The target was phosphoenolpyruvate protein kinase from Betaproteobacteria, possibly a single domain of it.

Target sequence: MSEVLRLALSPAIVRNALRVALVVGTILNLINQGTPLISGEAVSWFHVFLNYLVPYCVSSYSAASHERARRRAG

Starting binder: DPPDEDEVLFVMIIVHVIVQTAKQTAQKAVKKAPGISESTAKRITKGAVKSAVKTARRIVKRSRIRRGDEVFHFVDTLEEFNFALVN

In silico complex, binder last:
Amino acid sequence: MSEVLRLALSPAIVRNALRVALVVGTILNLINQGTPLISGEAVSWFHVFLNYLVPYCVSSYSAASHERARRRAG
Amino acid sequence: DPPDEDEVLFVMIIVHVIVQTAKQTAQKAVKKAPGISESTAKRITKGAVKSAVKTARRIVKRSRIRRGDEVFHFVDTLEEFNFALVN
């Protein structure tokens, strides 16, 4: 198991990744899914999910890799 | 130190939205263009991501936030993820 994956599970990184994911995902869903909701078309729940999952993964991985680099430097 | 952390999160949110919106807009535009090969569609989408990443890096530099190195690393990670997902 890589150190980055272990760090990505730490409570502080998870908390910050969730904050980023909730805000970014909500904004992206409003921008990209608002038209189907207004027109009554089926909302793609897969895209709704991805708009939260991708920012979470990016944020958690970025924080973990940055923390690993910081620990190696110090 | 909530001011430093909130500032970092705010800039991360802005740059993430910019990059993802550019990617998703390019993907939608490519989907509407019949006859475009998958290779060309990927190239157009990657170009949009690269342009948005340049803008994101400029925003981080202009913000002059205290933990800017962390946000630059975030932008690099965001670019990497978007290129991997497009491939």
């Amino acid at each position: 198991m890589s150190e980055v994956l272990r760090l990505a599970l730490s409570p502080a990184i998870v908390r910050n990744a969730l904050r980023v994911a909730l805000v970014v995902g909500t904004i992206l869903n409003l921008i990209n899914q608002g038209t189907p909701l207004i027109s009554g078309e089926a909302v793609s729940w897969f895209h709704v999910f991805l708009n939260y999952l991708v920012p979470y993964c990016v944020s958690s991985y970025s924080a973990a890799s940055h923390e690993r680099a910081r620990r190696r430097a110090g | 130190d909530p001011p430093d952390e909130d500032e970092v999160l705010f800039v991360m949110i802005i740059v993430h939205v910019i990059v993802q919106t550019a990617k998703q807009t390019a993907q939608k535009a490519v989907k509407k263009a019949p006859g475009i090969s998958e290779s060309t569609a990927k190239r157009i989408t990657k170009g949009a991501v690269k342009s948005a990443v340049k803008t994101a890096r400029r925003i981080v530099k202009r913000s002059r936030i205290r933990r800017g190195d962390e946000v630059f690393h975030f932008v690099d990670t965001l670019e990497e993820f978007n290129f991997a997902l497009v491939n």

All structures and effects on binding below are computed predictions, not measurements.

Phe74→Tyr, in the binder's third helix, was likely an improvement, and the mutant became the current lead. The ring still lay against target Val58 and Ser59, and the backbone kept its hydrogen bond to target Ser62, although packing there lapsed. Elsewhere, binder Asp1 gained salt bridges to target Arg15 and Arg19, and binder Glu5 gained one to Arg15. The local contacts did not show why an added hydroxyl should help.

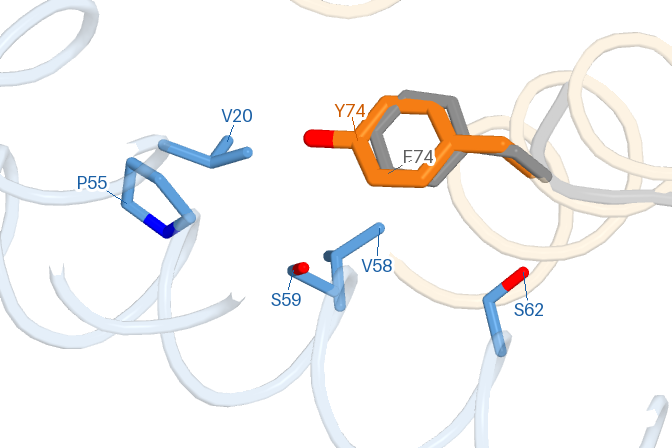
Phe74→Tyr near target Val58, Ser59 and Ser62, with the old side chain gray, the new one orange and target residues blue. Dashes in these pictures mark polar contacts in a single prediction; the discussion ignores those that don't recur across predictions.

The binder bearing His16→Thr/Thr77→Val underperformed the current lead in the prediction. In the first helix, His16 had reached target Val24, Pro55 and Val58, whereas the shorter threonine met Val24 and Leu28. In the third, Val77 kept target Val58 but lost Ser62. The binder shifted, gaining some nonpolar contacts but giving up the salt bridges of its Asp1 and Glu5.

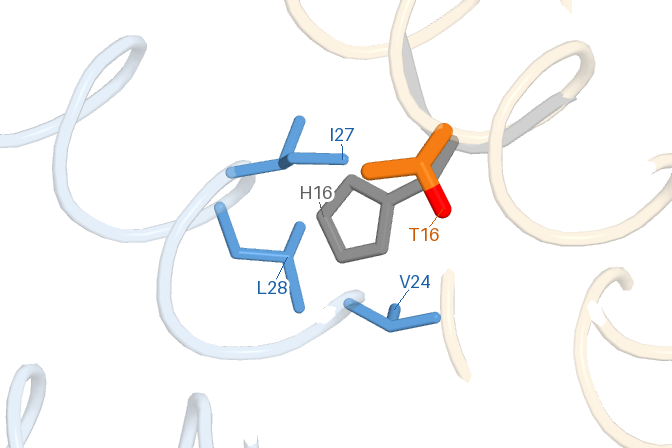
His16→Thr near target Val24, Ile27 and Leu28, with the old binder laid onto the new pose.

When Tyr74→Leu/Phe81→Tyr was applied, predicted binding went down. Leu74 touched target Val58 and Ser62 but no longer Ser59. Farther along the third helix, Phe81 had rested on target Cys57, Val58 and Tyr61, while tyrosine met Val54 and Val58. Either the lost ring at 74 or the new hydroxyl at 81 could have disturbed the fit.

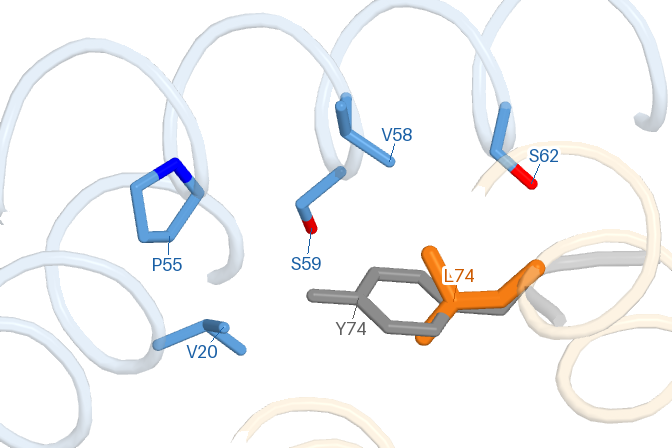
Tyr74→Leu near target Val58, Ser59 and Ser62.

As for Tyr74→Ile/Phe81→His, the binder was predicted to bind far worse, and it could not be placed reliably on the target. Both large rings flanking target Val58 had been replaced, one by a branched side chain and the other by a smaller, more polar ring, which plausibly left too little nonpolar cover.

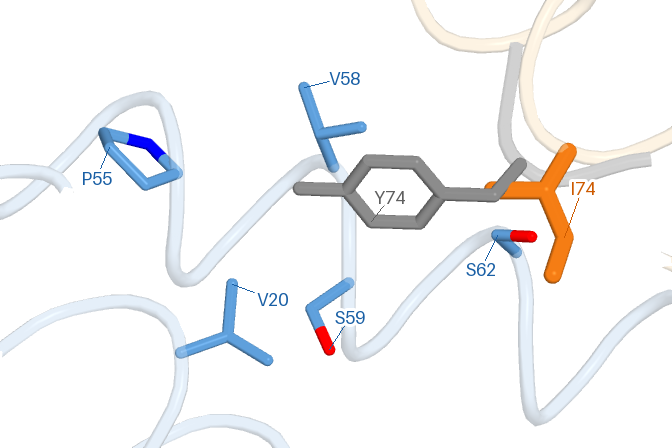
Tyr74→Ile near target Val58, Ser59 and Ser62, with the mutant laid onto the earlier design's pose.

Ile13→Val/Lys28→Phe/Asp69→Val was likely a setback. In the first helix, Val13 still reached target Val23 and Val24, and Phe28 found target Ser39 where lysine had no steady partner. In the third, Val69 could not make aspartate's hydrogen bond to target His66. The salt bridges of binder Asp1 and Glu5 also vanished, so lost polar contacts may have outweighed the added packing.

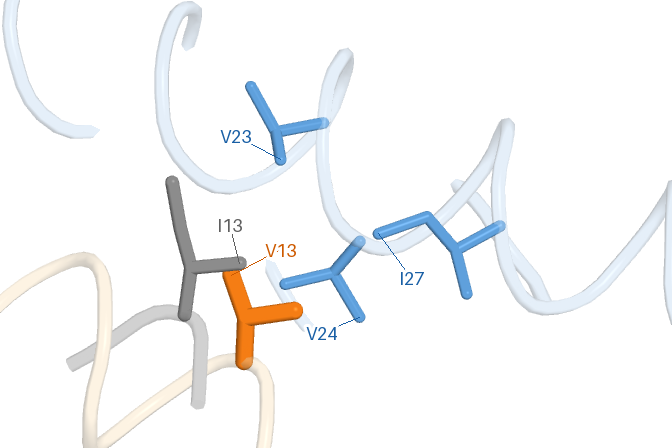
Ile13→Val near target Val23, Val24 and Ile27.

The mutant carrying Leu9→Gln/Thr77→Val/Val86→Ala performed like the current lead in the prediction and was not kept. Leu9, in the first helix, had leaned on target Asn16, whereas glutamine hydrogen-bonded to Asn16 and Arg19 and touched Val20. Val77 added target Tyr61, and binder position 86 had no steady contact either way. Binder Glu5 lost its salt bridge, perhaps offsetting these gains.

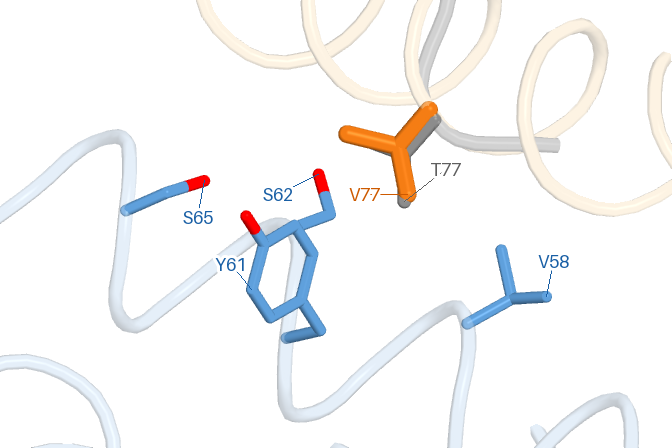
Thr77→Val near target Val58, Tyr61, Ser62 and Ser65.

With Glu5→Tyr/Phe81→Trp, predicted binding fell. Glu5, early in the first helix, had paired with target Arg15 and hydrogen-bonded to Asn16, but tyrosine merely lay against Asn16. Binder Asp1 also lost target Arg19. Trp81 kept all of phenylalanine's partners, so the missing polar contacts were the more visible cause, though the bulkier ring may have contributed.

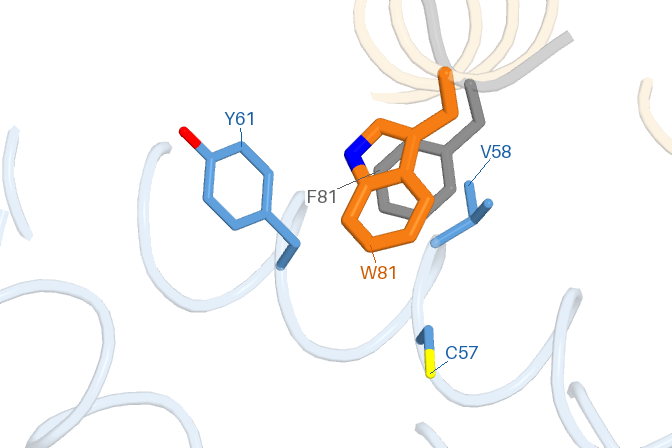
Phe81→Trp near target Cys57, Val58 and Tyr61.

As for Glu5→Met/Tyr74→Leu, the binder ended up with far weaker predicted binding and no dependable pose. Methionine offered no charge for target Arg15, and leucine no ring for the surface around target Val58. Weakening two separate anchors at once may have been too much.

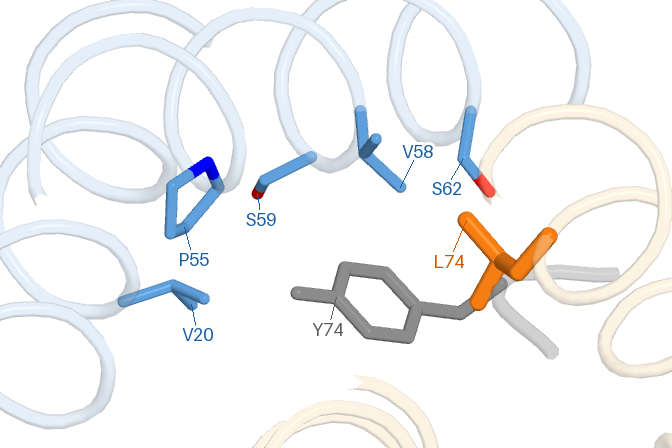
Tyr74→Leu near target Pro55, Val58, Ser59 and Ser62.

Ile13→Ala/Asp69→Gly/Tyr74→Phe was likely a step backward. Ala13 only grazed target Val23 and Val24, Gly69 gave up the hydrogen bond to target His66, and binder Asp1 lost both salt bridges. Phe74 kept tyrosine's contacts and added packing on target Ser62, which made the two shortened side chains the likelier causes.

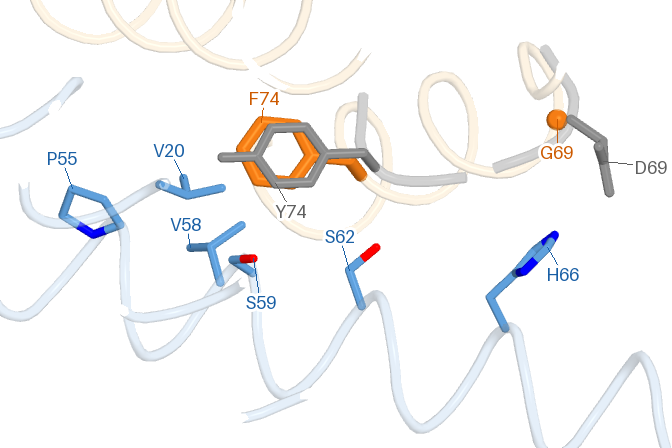
Tyr74→Phe and Asp69→Gly near target Val58, Ser59, Ser62 and His66.

The binder bearing Leu9→Ile/Lys28→Asn/Tyr74→Ile fell far short of the current lead in the prediction, with no trustworthy placement on the target. Isoleucine branches close to the backbone and may have fitted poorly where the ring at 74 had lain. Both mutants containing Ile74 had now lost their pose, but neither tested it alone.

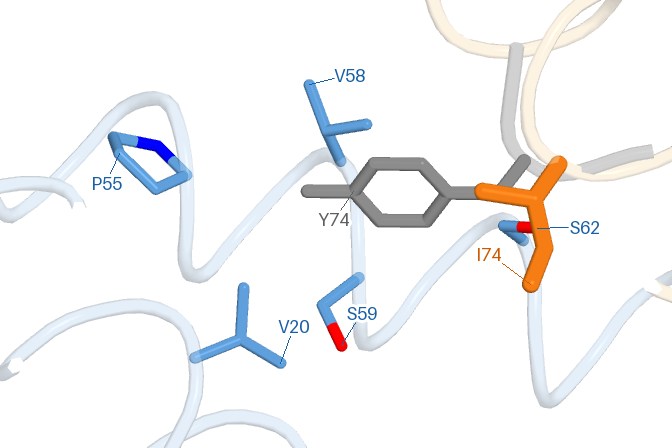
Tyr74→Ile near target Val58, Ser59 and Ser62, with the mutant superimposed on the earlier design's pose.

When Phe10→Asn/His16→Thr/Val17→Leu was applied to the first helix, predicted binding went up, and all three mutations entered the current lead. Val17 had touched only target Ile27, while the longer leucine spanned Val24, Ile27 and Leu28. Thr16 kept target Val24 and Pro55 but let go of Val58, and binder position 10 made no steady contact before or after. Fuller coverage of this nonpolar patch was a plausible explanation, especially as Thr16 had earlier appeared in a weaker mutant without Leu17.

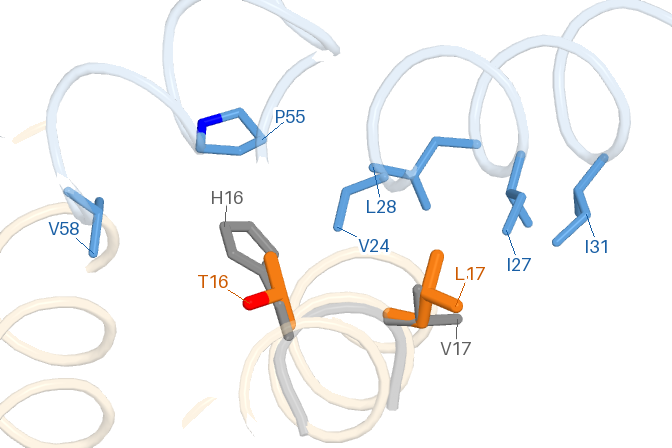
His16→Thr and Val17→Leu near target Val24, Ile27, Leu28, Pro55 and Val58.

As for Asp69→Val/Leu85→Ala, the binder was predicted to bind worse. Val69 scarcely reached target His66, and Ala85, late in the third helix, lost leucine's light touch on target Val54. All three mutants lacking Asp69 had fared worse, suggesting that its hydrogen bond was useful, though each carried other mutations.

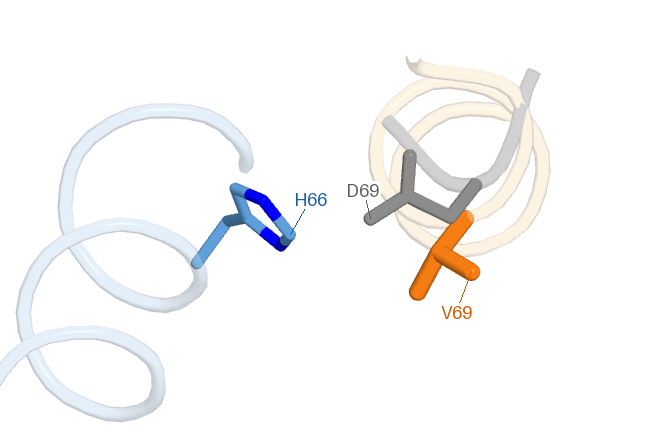
Asp69→Val beside target His66.

Ile13→Ala/Glu70→Leu was likely a large setback. Leu70, in the third helix, rested on target His66 as glutamate had, but Ala13 lost target Val23 and only brushed Val24. Binder Leu17 also lost target Val24, and binder Glu5 its hydrogen bond to target Asn16. Shrinking residue 13 may have loosened the first helix along its length.

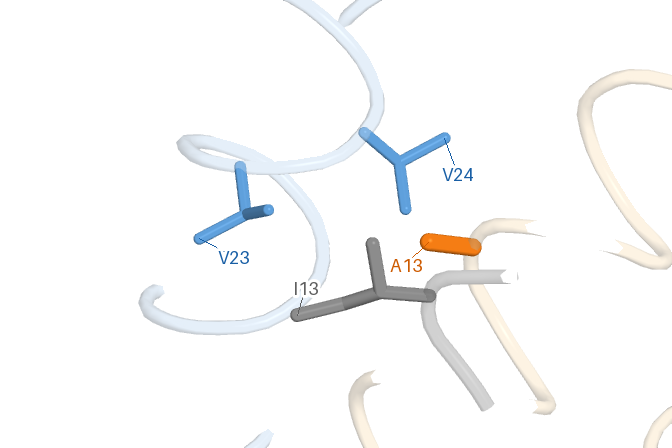
Ile13→Ala near target Val23 and Val24.

The binder bearing Glu5→Leu alone was predicted to underperform the current lead. Leucine made neither the salt bridge to target Arg15 nor the hydrogen bond to Asn16, which it hardly touched. This single mutation supported what the tyrosine and methionine mutants had suggested: this polar end of the site suited a carboxylate better than a hydrophobic side chain.

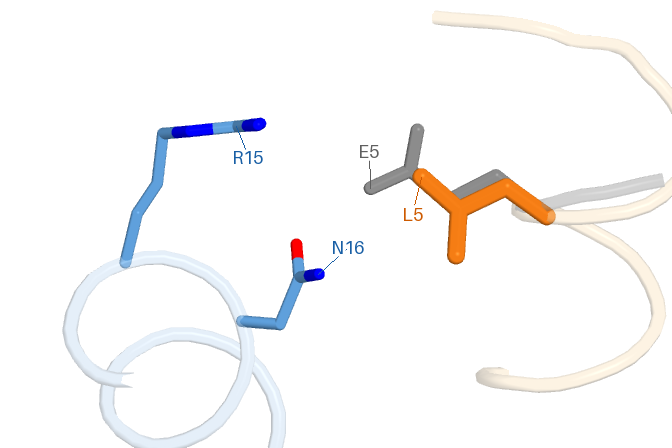
Glu5→Leu near target Arg15 and Asn16.

With the reversion Tyr74→Phe, predicted binding stayed about flat, and tyrosine was retained. Both rings lay on target Val58, Ser59 and Ser62, and Phe74 also made a backbone hydrogen bond to Ser62. Tyrosine's earlier advantage thus seemed to depend on the rest of the binder, with the ring mattering more than its hydroxyl.

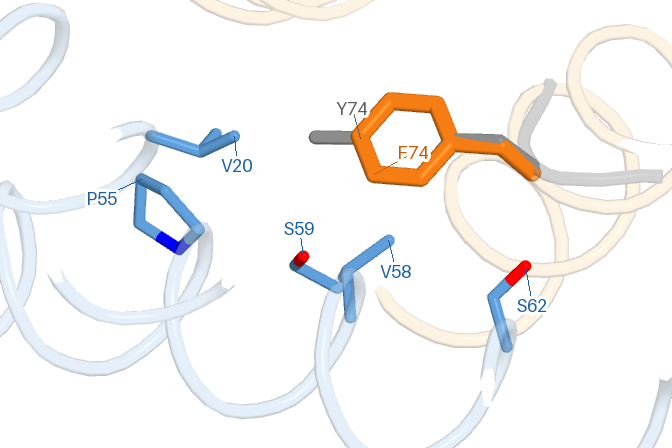
Tyr74→Phe near target Val58, Ser59 and Ser62.

As for Ile13→Trp/Phe81→Leu/Leu85→Trp, the binder ended up with much poorer predicted binding. Trp13 traded target Val24 for Ile27, and binder Leu17 lost Val24 too. Leu81 kept only target Val58, giving up Cys57 and Tyr61. Trp85 gained packing on target Val54 and Cys57, but added bulk at the edge apparently could not repay these central losses.

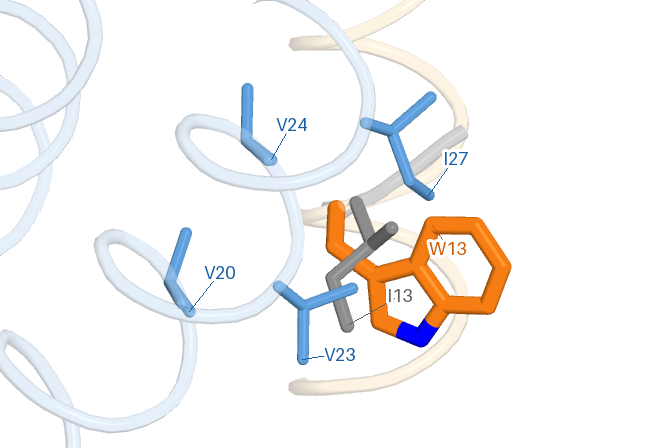
Ile13→Trp near target Val20, Val23, Val24 and Ile27.

Gln20→Ile/Thr77→Val was likely an improvement, and both mutations joined the current lead. In the first helix, Ile20 kept glutamine's contact with target Leu28 and added Pro55, while Val77 added target Tyr61 to Val58 and Ser62. Each put hydrocarbon in place of a polar group facing a largely nonpolar surface. Val77 had also appeared in a weaker mutant and an unchanged one, so it could not be credited on its own.

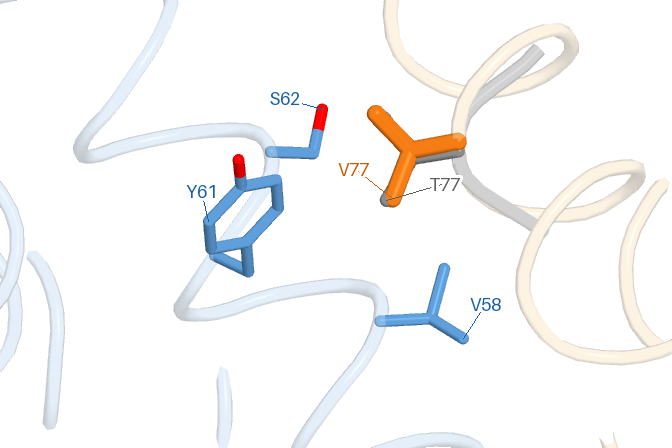
Thr77→Val near target Val58, Tyr61 and Ser62.

The binder bearing Asp1→Ser/Lys23→Val outperformed the current lead in the prediction and replaced it. Neither position, one in the N-terminal loop and the other in the first helix, held a steady target contact before or after, since Asp1's salt bridges had already lapsed. The contacts did not explain this gain.

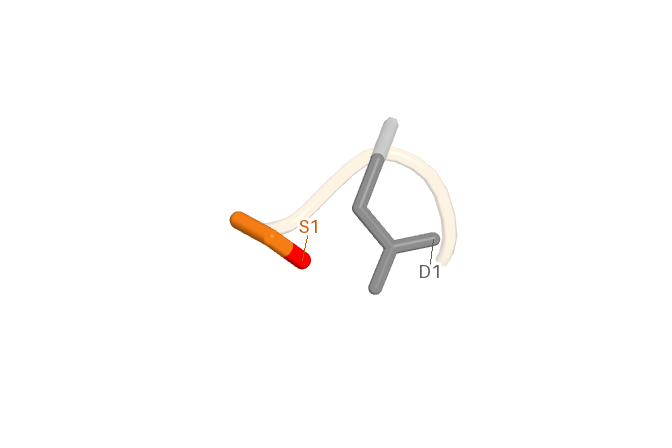
Asp1→Ser, with the old binder laid onto the new pose and no target residue close enough to be drawn.

When Leu17→Lys/Glu70→Asp/Leu78→Val was applied, predicted binding dropped sharply and no reliable pose remained. Lysine brought a charge to the position facing target Val24, Ile27 and Leu28, which would be costly to bury. The other two mutations shortened side chains that had touched target His66 and Val58, so any of the three could have contributed.

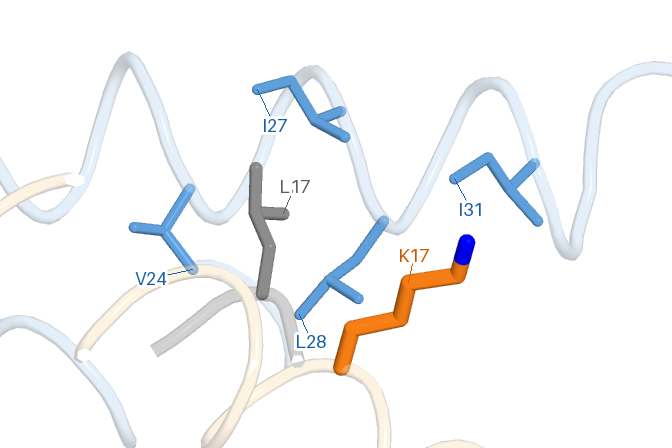
Leu17→Lys near target Val24, Ile27, Leu28 and Ile31.

The best design overall carried Asp1→Ser/Phe10→Asn/His16→Thr/Val17→Leu/Gln20→Ile/Lys23→Val/Phe74→Tyr/Thr77→Val. It was predicted to bind far better than the starting binder, with a confidently modelled interface.

Final binder: SPPDEDEVLNVMIIVTLIVITAVQTAQKAVKKAPGISESTAKRITKGAVKSAVKTARRIVKRSRIRRGDEVFHYVDVLEEFNFALVN

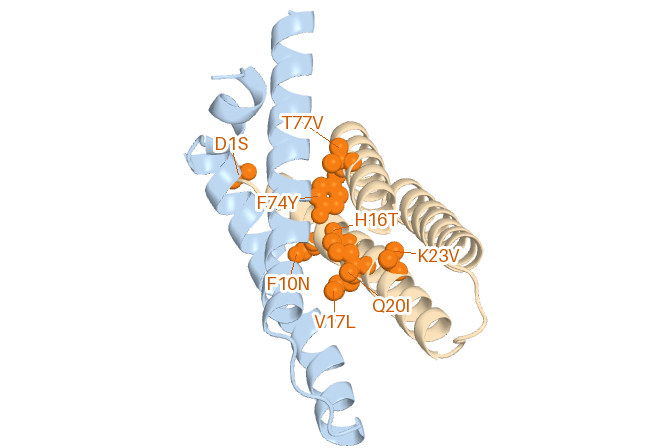
The whole final complex, with the target pale blue, the binder pale orange and side chains that differ from the start shown as orange spheres.

The predictions favored two binder helices with a closely fitted nonpolar face and polar contacts at its edges. In the first helix, medium aliphatic side chains at Ile13, Leu17 and Ile20, accompanied by Thr16, covered target Val20, Val23, Val24, Ile27, Leu28 and Pro55. In the third, tyrosine or phenylalanine at 74 and phenylalanine at 81 joined Val77 and Leu78 around target Val58, with neighboring contacts to Cys57, Ser59, Tyr61 and Ser62.

At the edges, the predictions favored glutamate at binder position 5, facing target Arg15 and Asn16. In the final model, binder Asp6 paired with target Arg19, binder Gln24 hydrogen-bonded to target Asn32 and Asn51, and binder His73 to target Ser62 and Ser65, though none of those three was varied. Binder Asp69 also seemed worth keeping, although its bond to target His66 was absent from the final model.

The predictions disfavored a hydrophobic residue at binder position 5, smaller or much bulkier residues at 13, a charge at 17, aliphatic replacements at 74 and every replacement tried at 81. Only the first of these was tested in isolation, so the others remained inferences from combined mutations.